User: The nanobody covers a surface made mostly of loops, with helical stretches alongside, where aromatic and greasy side chains sit among charged ones. The target is the SRR1-like domain-containing protein from Trichoderma. Both sequences are numbered straight along the chain, so the nanobody numbers follow no antibody scheme.
Target sequence: MEDAAIAEMMAEIQQNPPEEEWTLVPVRKGKGGRPKPVPDPTDVKAILSQPTMRPRSILASSSKEAIAGQHFYILRDYKESRECRVLQALINVFKAEIKGSEDPITKAICLGIGSFDPDNGSWITKERTHMQFAAFSIILDELLIFQEPAFNESDAEFITSLGHEVVESPAAFDKVDSTTFVFGIHLYRDIYAQVFKNGEYPALFVGTGWNVWSNVSFRWTAEENHSLALLKAMETTHKRFPFPETPGKNIFYGTSIYWAST
Starting nanobody: QVQLVESGGGLVQAGGSLRLSCAASGFTDTIHNMAWYRQAPGKEREWVAAIDTRDDSTRYADSVKGRFTISRDNAKNTVYLQMNSLKPEDTAVYYCNVLAVGRRRKINYYWGQGTQVTVSA

Predicted structure:
């Protein structure tokens, strides 16, 4: 029943895919018009030593209560959306398939979700973080662990007030095993390599899929070859489906959901 | 503010050539990949070609290999698509795309507004 229902729903989505819209992202110039260099993507040590919390802007501040209020309305609207109904249908399918395994999901890890209280106060940035949390919490509503270096004190207080855990980078990567749900939207492949570093796949993975990396990764170091090989190999042990997108927002562009299907 | 501006599209006869340009400006994040996509009426947007900004290595969709060449001007953050031996099947809106890596290893996808290419039989 679920496979046939999913097939009908997926066929409908294929025939009427969400419209892809333009993303115009203002880029603020740093001091002197020169931003801080981004670490080399192959330098895992430099990446892991980045700050775990950003300083709060004097000009922008939200309490955990303000964040919760904004989240309430975004979550309510998301629950009524077509993309959420598609996600719920997918959840029914993969929860039935994962439950048929010996290793049910015992924890969920969210990586790099962004701040609910960004320095620039941008609603587009806030909405992206809220929407990612909304989707994450629809999939699993307990045993949630967050790792996000951009969290400020209000972000962390909001999450912990809901009974969830916040950990500092890189602690979350050591918690990943074959019973883990990993959720990480729009992270560079070196972050995903930390998810796969032990050669053990999570039961459920939401992130940028092999269909994207195969098109944009041309020069492969030994480390990149290993991490990309793990992503490619997951294609053979996990089923994959495009993650349902919110029309016009590109919150989940290039995102796939993978679940263990043995 | 980040902008991607495509130009060079138009109407051309089958077998002809066009050269598309995409000027990227306003980026403060590291650009890792520049690419061209296309979308024909009623079809999904499809990847056409990409160039890695670290060493200018390139990759092409099978349908365009040998006919299209992606290149860039290192000094100007401009990417080009030289399209030769054009076929009616190449008719589409062509979009410039940039993959940039920002703070804490977040990736951002940026898109241009598109330029129309029409290949008449």
């Amino acid at each position: 029943m679920e496979d046939a229902a999913i097939a009908e729903m997926m066929a409908e989505i294929q025939q009427n895919p969400p419209e892809e819209e333009w993303t115009l992202v203002p880029v603020r110039k740093g001091k002197g018009g020169r931003p801080k260099p981004v670490p080399d993507p192959t330098d895992v040590k430099a990446i892991l030593s980045q700050p775990t919390m950003r300083p709060r802007s004097i000009l922008a501040s939200s309490s955990k209560e303000a964040i919760a209020g904004q989240h309430f309305y975004i979550l309510r609207d998301y629950k009524e959306s077509r993309e959420c109904r598609v996600l719920q249908a997918l959840i029914n399918v993969f929860k039935a398939e994962i439950k048929g395994s010996e290793d049910p999901i015992t924890k969920a890890i969210c990586l790099g979700i962004g701040s609910f209280d960004p320095d620039n106060g941008s609603w587009i940035t806030k909405e992206r973080t809220h929407m990612q949390f909304a989707a994450f919490s629809i999939i699993l509503d307990e045993l949630l662990i967050f790792q996000e270096p951009a969290f400020n004190e209000s972000d962390a207080e909001f999450i912990t007030s809901l009974g969830h855990e916040v950990v500092e980078s890189p602690a979350a990567f050591d918690k990943v095993d074959s019973t883990t749900f990993v959720f990480g939207i729009h992270l560079y492949r070196d972050i995903y390599a930390q998810v796969f570093k032990n050669g053990e796949y999570p039961a459920l993975f939401v992130g940028t899929g092999w269909n994207v990396w195969s098109n944009v990764s041309f020069r492969w170091t030994a480390e990149e070859n290993h991490s990309l090989a793990l992503l490619k190999a997951m294609e053979t042990t996990h089923k994959r489906f495009p993650f349902p997108e919110t029309p016009g927002k590109n919150i989940f562009y290039g995102t796939s959901i993978y679940w263990a299907s043995t | 503010q980040v902008q991607l501006v495509e130009s060079g599209g138009g109407l051309v006869q089958a077998g002809g050539s066009l050269r598309l340009s995409c000027a990227a400006s306003g980026f403060t994040d590291t650009i890792h990949n520049m690419a061209w996509y296309r979308q024909a009426p009623g079809k999904e947007r499809e990847w056409v070609a990409a160039i890695d900004t670290r060493d200018d290595s390139t990759r092409y969709a099978d349908s365009v290999k040998g006919r299209f060449t992606i290149s860039r001007d290192n000094a100007k953050n401009t990417v080009y698509l030289q399209m030769n031996s054009l076929k009616p099947e190449d008719t589409a809106v062509y979009y410039c795309n940039v993959l940039a890596v920002g703070r804490r290893r977040k990736i951002n996808y940026y898109w241009g507004q598109g330029t129309q290419v029409t290949v008449s039989a």
How does the nanobody hold that surface at the outset?

Model: Mainly through its third loop, CDR3. There the backbones of Arg105 and Ile107 hydrogen-bond with the backbones of the target's Tyr188 and His186, and the Arg105 side chain forms a salt bridge with the target's Asp190. The binder's Tyr109 packs against the target's Tyr253. CDR2 reaches the target's Phe218, Arg219 and Glu224, while CDR1 touches Tyr188 and Val216. All of this, structures and outcomes alike, is computed; no experiment has tested any of it.

User: Take serine in place of Asp52 in CDR2 together with asparagine in place of Ile107 in CDR3. How does this candidate compare with the working design in predicted binding?

Model: It is predicted to bind worse, so the working design stays as it was. Ser52 still packs on the target's Phe218, as Asp52 did. Asn107 keeps the backbone pairing with His186 and adds a side-chain hydrogen bond to the backbone of Leu187, but the pose shifts and the binder's Lys106 no longer packs on Leu187. Perhaps a polar side chain suits this spot less than greasy isoleucine, though the two substitutions are not separated.

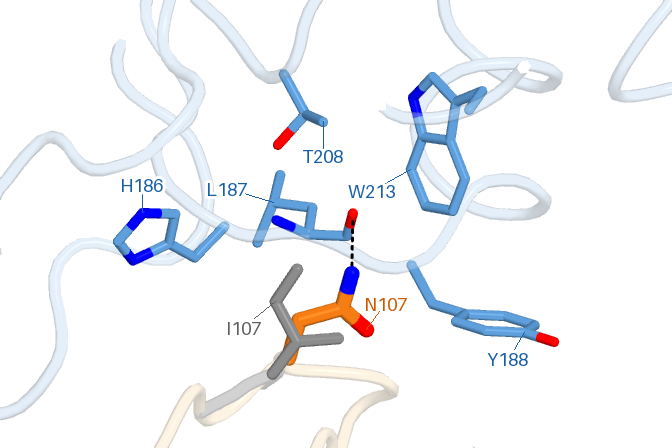
Asparagine in place of Ile107, with the old side chain in gray, the new one in orange and target residues including His186, Leu187 and Tyr188 in blue. In every panel, a dashed line is a polar contact in that particular model; the text counts only contacts that most of the models share.

User: Is predicted binding better or worse with glutamine in place of Asp55 in CDR2 and leucine in place of Lys106 in CDR3?

Model: Far worse, and neither substitution is kept. In the working design, Asp55 forms a salt bridge with the target's Arg219, and the Lys106 side chain hydrogen-bonds to the backbone of Gly112 and Ile185. The model finds no reliable placement for this candidate, so its new contacts can't be read. A likely factor is that glutamine has no charge to offer Arg219 and leucine cannot hydrogen-bond through its side chain, but the pair hides which matters more.

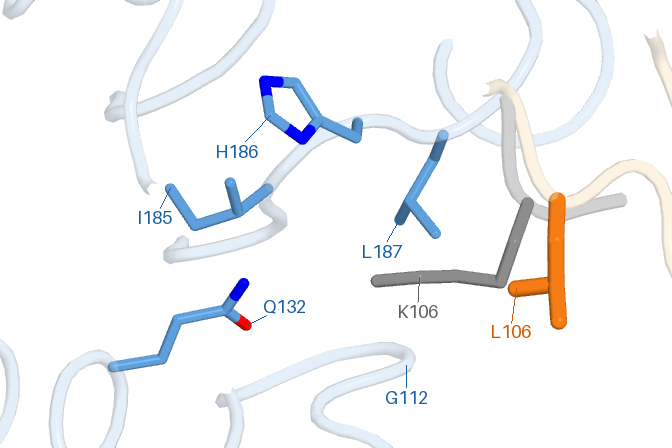
Leucine in place of Lys106, laid onto the earlier design's pose, near the target's Gly112, Ile185 and Leu187.

User: Does putting tyrosine in place of Arg54 in CDR2, along with alanine in place of Ile107, hurt predicted binding?

Model: Yes, by a large margin, and the working design is unchanged. Arg54 forms a salt bridge with the target's Glu224, although it also lies near the like-charged Arg189. Ile107 packs on His186 and Tyr188. Again the model cannot settle how the candidate sits. Tyrosine lacks the positive charge that pairs with Glu224, and alanine is a much smaller greasy group than isoleucine; either loss could contribute.

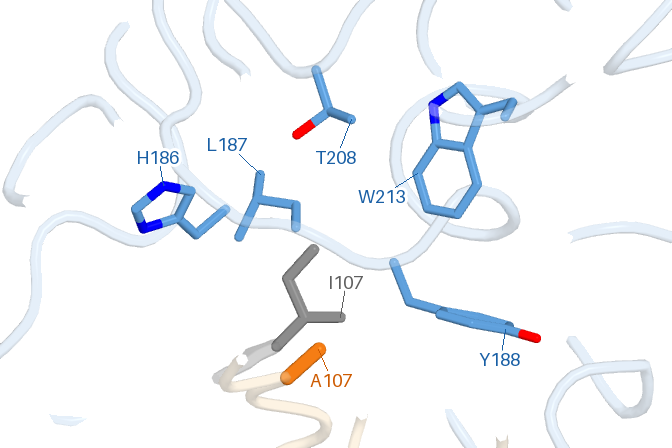
Alanine in place of Ile107, laid onto the earlier design's pose, near the target's His186, Leu187, Tyr188 and Trp213.

User: Now valine in place of Tyr109, near the end of CDR3, as a single substitution. How does the candidate compare with the working design?

Model: It is predicted to bind far worse, and Tyr109 stays. That tyrosine packs on the target's Tyr253, and with valine the model gives no dependable pose. Since nothing else changes, the drop belongs to this substitution. The probable reason is the loss of a broad aromatic ring facing another aromatic residue.

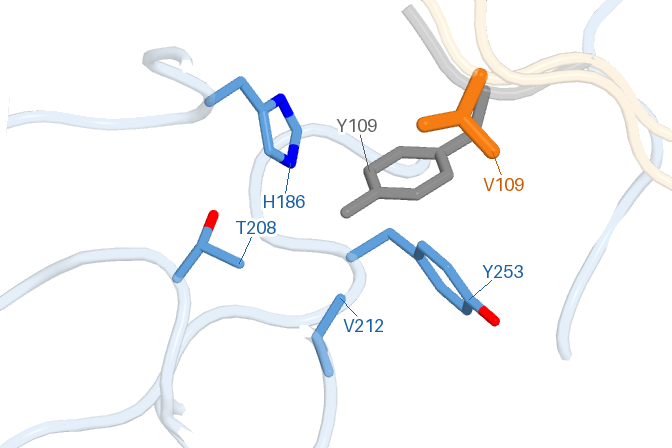
Valine in place of Tyr109, laid onto the earlier design's pose, near the target's Val212 and Tyr253.

User: Is predicted binding better or worse with proline in place of Arg103 and phenylalanine in place of Tyr109, both in CDR3?

Model: Better, and both substitutions enter the working design. Position 103 has no steady target contact before or after. Phe109 keeps the packing on Tyr253 and adds Val212. The pose also shifts: the binder's Arg54 gains a hydrogen bond to Tyr188, Arg104 a salt bridge with Glu148, and Trp111 a hydrogen bond to Tyr253. A ring without a hydroxyl may suit greasy Val212, but the gain can't be assigned to either substitution alone.

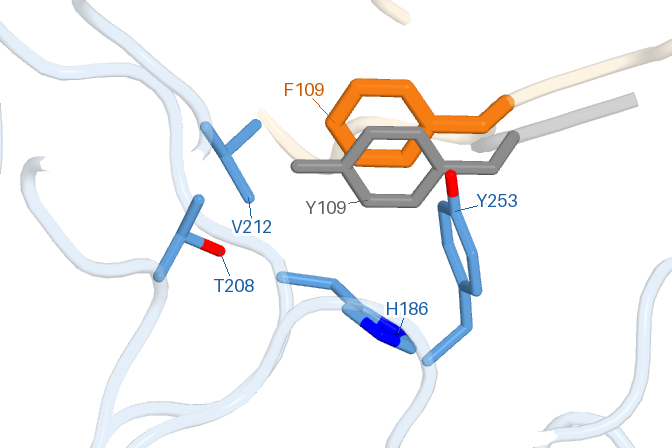
Phenylalanine in place of Tyr109, near the target's Val212 and Tyr253.

User: Does phenylalanine in place of Ala50, with histidine in place of Thr53, both in CDR2, hurt predicted binding?

Model: Yes, severely, and neither is carried forward. Ala50 only grazes the target's Asn215, whereas Phe50 packs on Val216, Ser217 and Phe218. Position 53 makes no steady contact either way. Elsewhere, Asn33 loses its packing on Val216, and the hydrogen bonds from Arg54 to Tyr188 and from Trp111 to Tyr253 disappear. The bulky ring may displace its neighbours, so added contact at one position need not mean better predicted binding.

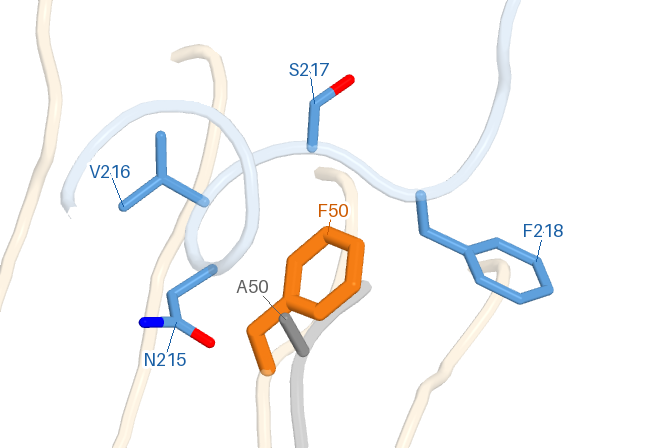
Phenylalanine in place of Ala50, near the target's Asn215, Val216, Ser217 and Phe218.

User: Consider proline in place of Ile31 in CDR1. How does that candidate compare with the working design?

Model: It is predicted to bind better, and Pro31 is kept. The contacts don't explain why: neither isoleucine nor proline touches the target steadily here. The pose shifts, and Trp111 even loses its hydrogen bond to Tyr253. Proline is more rigid than isoleucine, so an effect on the loop's shape is possible, but the model doesn't establish it.

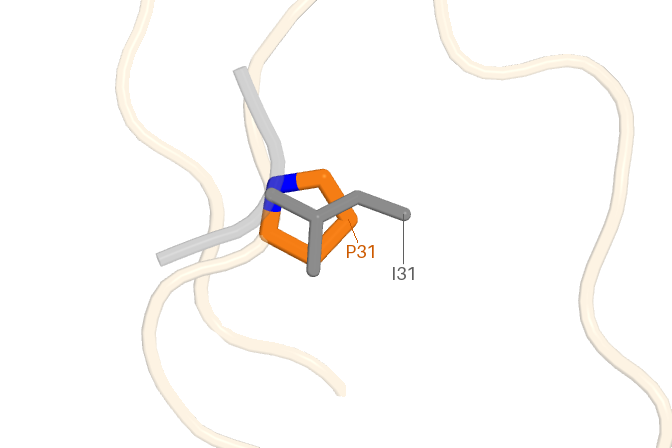
Proline in place of Ile31, with no target residue close enough to be drawn.

User: Is predicted binding better or worse with lysine in place of Arg104 in CDR3?

Model: Worse, so Arg104 remains. The arginine forms a salt bridge with the target's Glu148 and packs on Pro149 and Ala150. Lys104 keeps only the packing on Pro149, and the pose shifts. Both side chains are positively charged, so charge alone is not enough; arginine's larger head group probably helps it reach more of this loop.

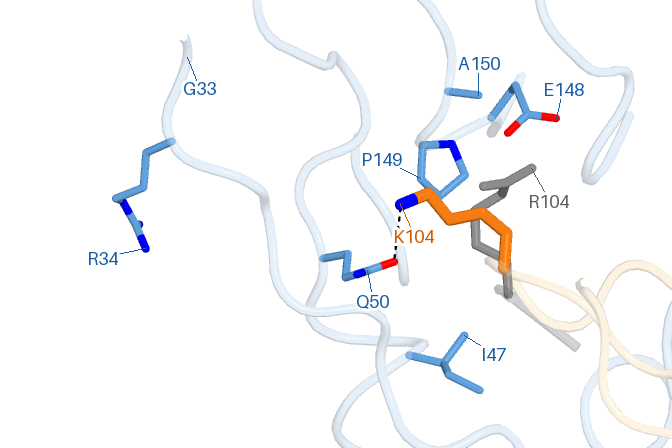
Lysine in place of Arg104, near the target's Glu148, Pro149 and Ala150.

User: Does glutamine in place of Asn33 in CDR1 hurt predicted binding?

Model: Yes, badly, and Asn33 is retained. Its own listed contacts don't explain the result: asparagine and glutamine both pack on the target's Val216 and hydrogen-bond through the side chain to the backbone of Ser217. The recorded difference is farther off, where Arg54 loses its hydrogen bond to Tyr188. Whether that loss is responsible remains unclear.

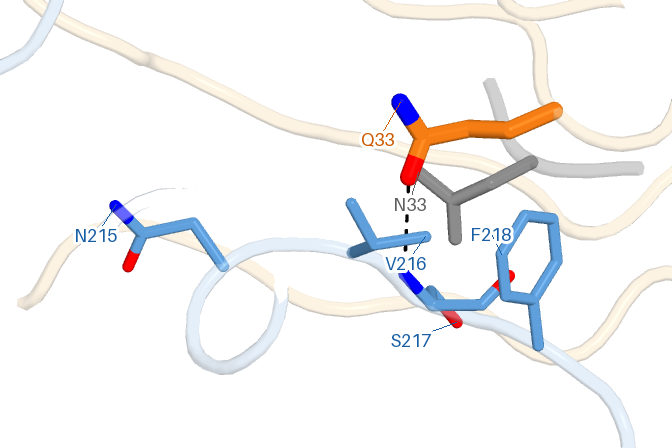
Glutamine in place of Asn33, near the target's Val216 and Ser217.

User: And phenylalanine in place of the same Asn33? How does that candidate compare with the working design?

Model: It is predicted to bind better, and Phe33 joins the working design. It gives up the hydrogen bond to Ser217 but packs on Tyr188, Val216 and Phe218, while the binder's Ala50 now packs on Phe218 too. A greasy aromatic ring plausibly suits this cluster better than a polar amide. Arg54 again loses its bond to Tyr188, so that loss alone is a poor explanation for glutamine's result.

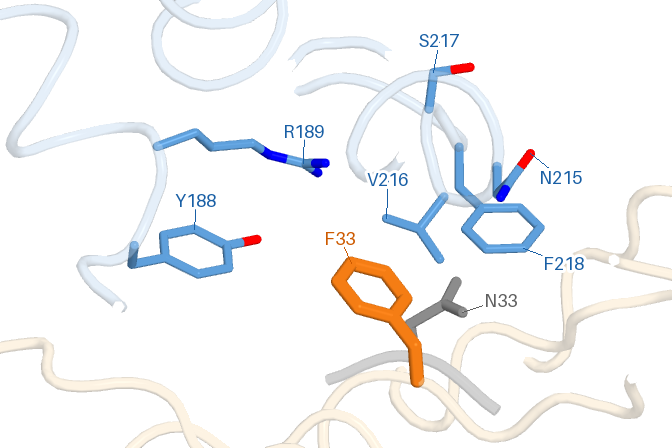
Phenylalanine in place of Asn33, near the target's Tyr188, Val216 and Phe218.

User: Is predicted binding better or worse with tyrosine in place of Ile107?

Model: Far worse, and Ile107 stays. Yet Tyr107 retains the backbone pairing with His186 and the packing on His186, Leu187, Tyr188 and Trp213, and even adds packing and a hydrogen bond to Thr208. The contact list therefore doesn't explain the drop. A larger, more polar side chain may simply fit this site poorly.

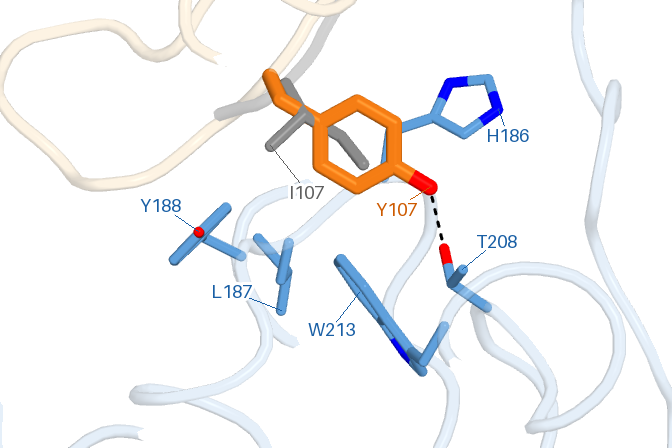
Tyrosine in place of Ile107, near the target's His186, Tyr188, Thr208 and Trp213.

User: Does isoleucine in place of Arg59 in CDR2 hurt predicted binding?

Model: No, predicted binding is essentially unchanged, and the working design keeps Arg59. The arginine side chain hydrogen-bonds to the backbone of the target's Ser214 and packs on Phe218. Ile59 gives up that bond but packs on Val216 and Phe218. Meanwhile the binder's Trp47 gains a hydrogen bond to the backbone of Asn215, and Phe109 loses its packing on His186. These gains and losses may roughly cancel.

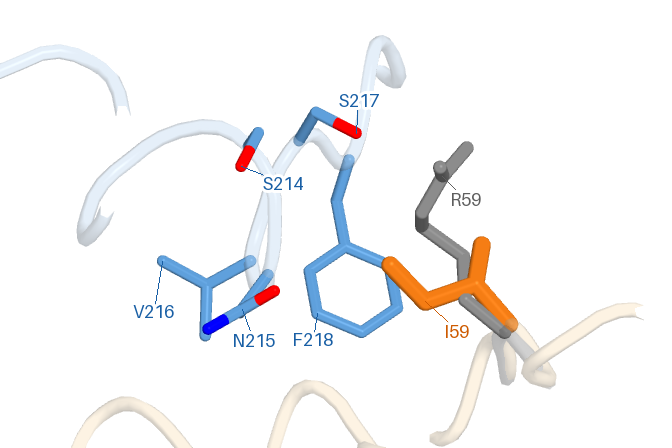
Isoleucine in place of Arg59, with the old binder laid onto the new pose, near the target's Ser214, Val216 and Phe218.

User: Next, methionine in place of Phe33 and isoleucine in place of Arg105 in CDR3. How does the candidate compare with the working design?

Model: It is predicted to bind far worse, and both original residues stay. Phe33 packs on Tyr188, Val216 and Phe218; Arg105 packs on Tyr188 and Ile191 and forms the salt bridge with Asp190. The model cannot place this candidate reliably. Isoleucine has no charge for Asp190, and methionine no aromatic ring, but their effects are not separated.

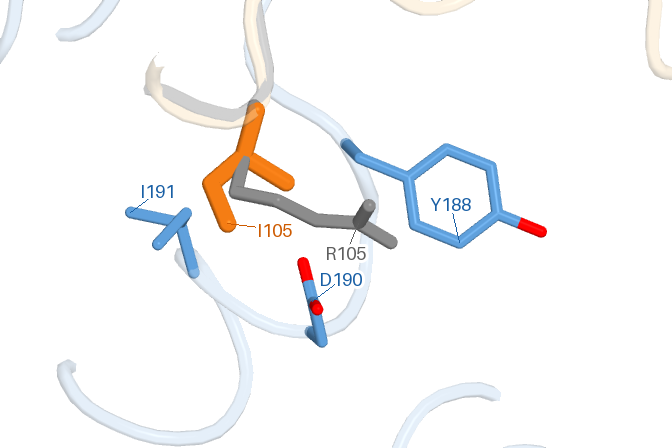
Isoleucine in place of Arg105, laid onto the earlier design's pose, near the target's Tyr188, Asp190 and Ile191.

User: Is predicted binding better or worse with glutamate in place of Phe33 and tyrosine in place of Phe109?

Model: Far worse, so both phenylalanines stay. Phe109 packs on His186, Val212 and Tyr253, and tyrosine there restores the starting residue. No trustworthy pose emerges for the pair. A charged glutamate is probably a poor match for the greasy, aromatic surroundings of position 33, though tyrosine's share is unknown.

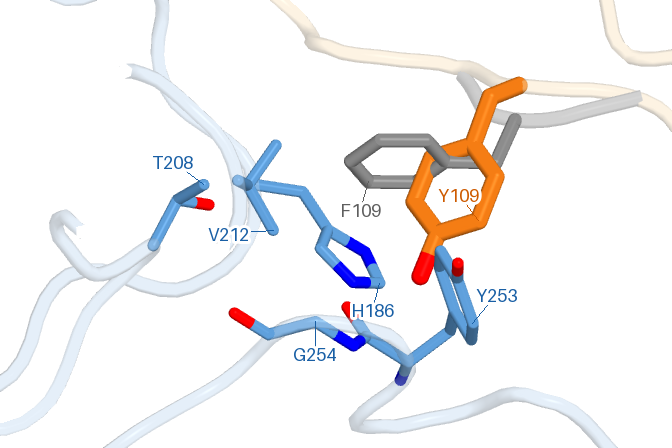
Tyrosine in place of Phe109, laid onto the earlier design's pose, near the target's His186, Val212 and Tyr253.

User: Does tyrosine in place of His32 in CDR1, with glutamate in place of Asp55 in CDR2, hurt predicted binding?

Model: No, it helps, and both substitutions are adopted. His32 has only a marginal contact with the target's Tyr188, while Tyr32 packs on it. Asp55 has no steady contact in this working design, its earlier link to Arg219 having gone; Glu55 packs on Trp220. The extra aromatic contact and the longer acidic side chain may each help, but they are not tested apart.

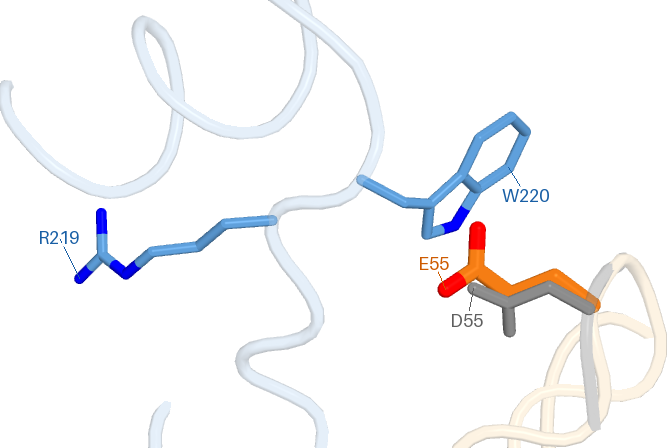
Glutamate in place of Asp55, near the target's Arg219 and Trp220.

User: Which design is the overall best, and what does this target want from a binder?

Model: The best is the working design with those two substitutions added, predicted to bind far better than the start. It carries Pro31, Tyr32, Phe33, Glu55, Pro103 and Phe109.
Final nanobody: QVQLVESGGGLVQAGGSLRLSCAASGFTDTPYFMAWYRQAPGKEREWVAAIDTREDSTRYADSVKGRFTISRDNAKNTVYLQMNSLKPEDTAVYYCNVLAVGPRRKINFYWGQGTQVTVSA

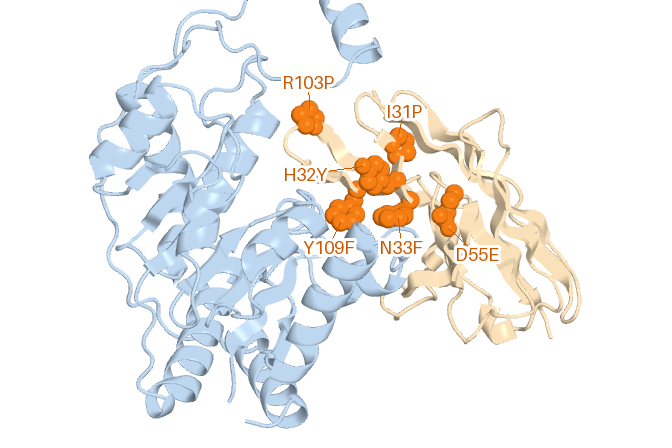
The whole final complex, with the target in pale blue, the binder in pale orange and the side chains that differ from the start as orange spheres.

The predictions favor aromatic side chains at two positions. Position 33 wants phenylalanine against Tyr188, Val216 and Phe218; glutamine alone is far worse, and methionine and glutamate fail in pairs. Position 109 wants an aromatic ring near Tyr253; valine alone is far worse, and phenylalanine arrives in a winning pair. Position 107 favors isoleucine: tyrosine fails alone, asparagine and alanine in pairs.

Charge matters around them. Arg104 outperforms lysine beside Glu148 to Ala150. Arg105 facing Asp190, Arg54 facing Glu224 and Lys106 at the backbone of Gly112 and Ile185 look worth keeping, though each was replaced only alongside another residue. Tyr32 and Glu55 are favored as a pair, Pro31 on its own without a contact to explain it, and position 59 tolerates either arginine or isoleucine. What to avoid is bulk at position 50, with the caution that it was tried only with His53, and judging a substitution by its contact count alone.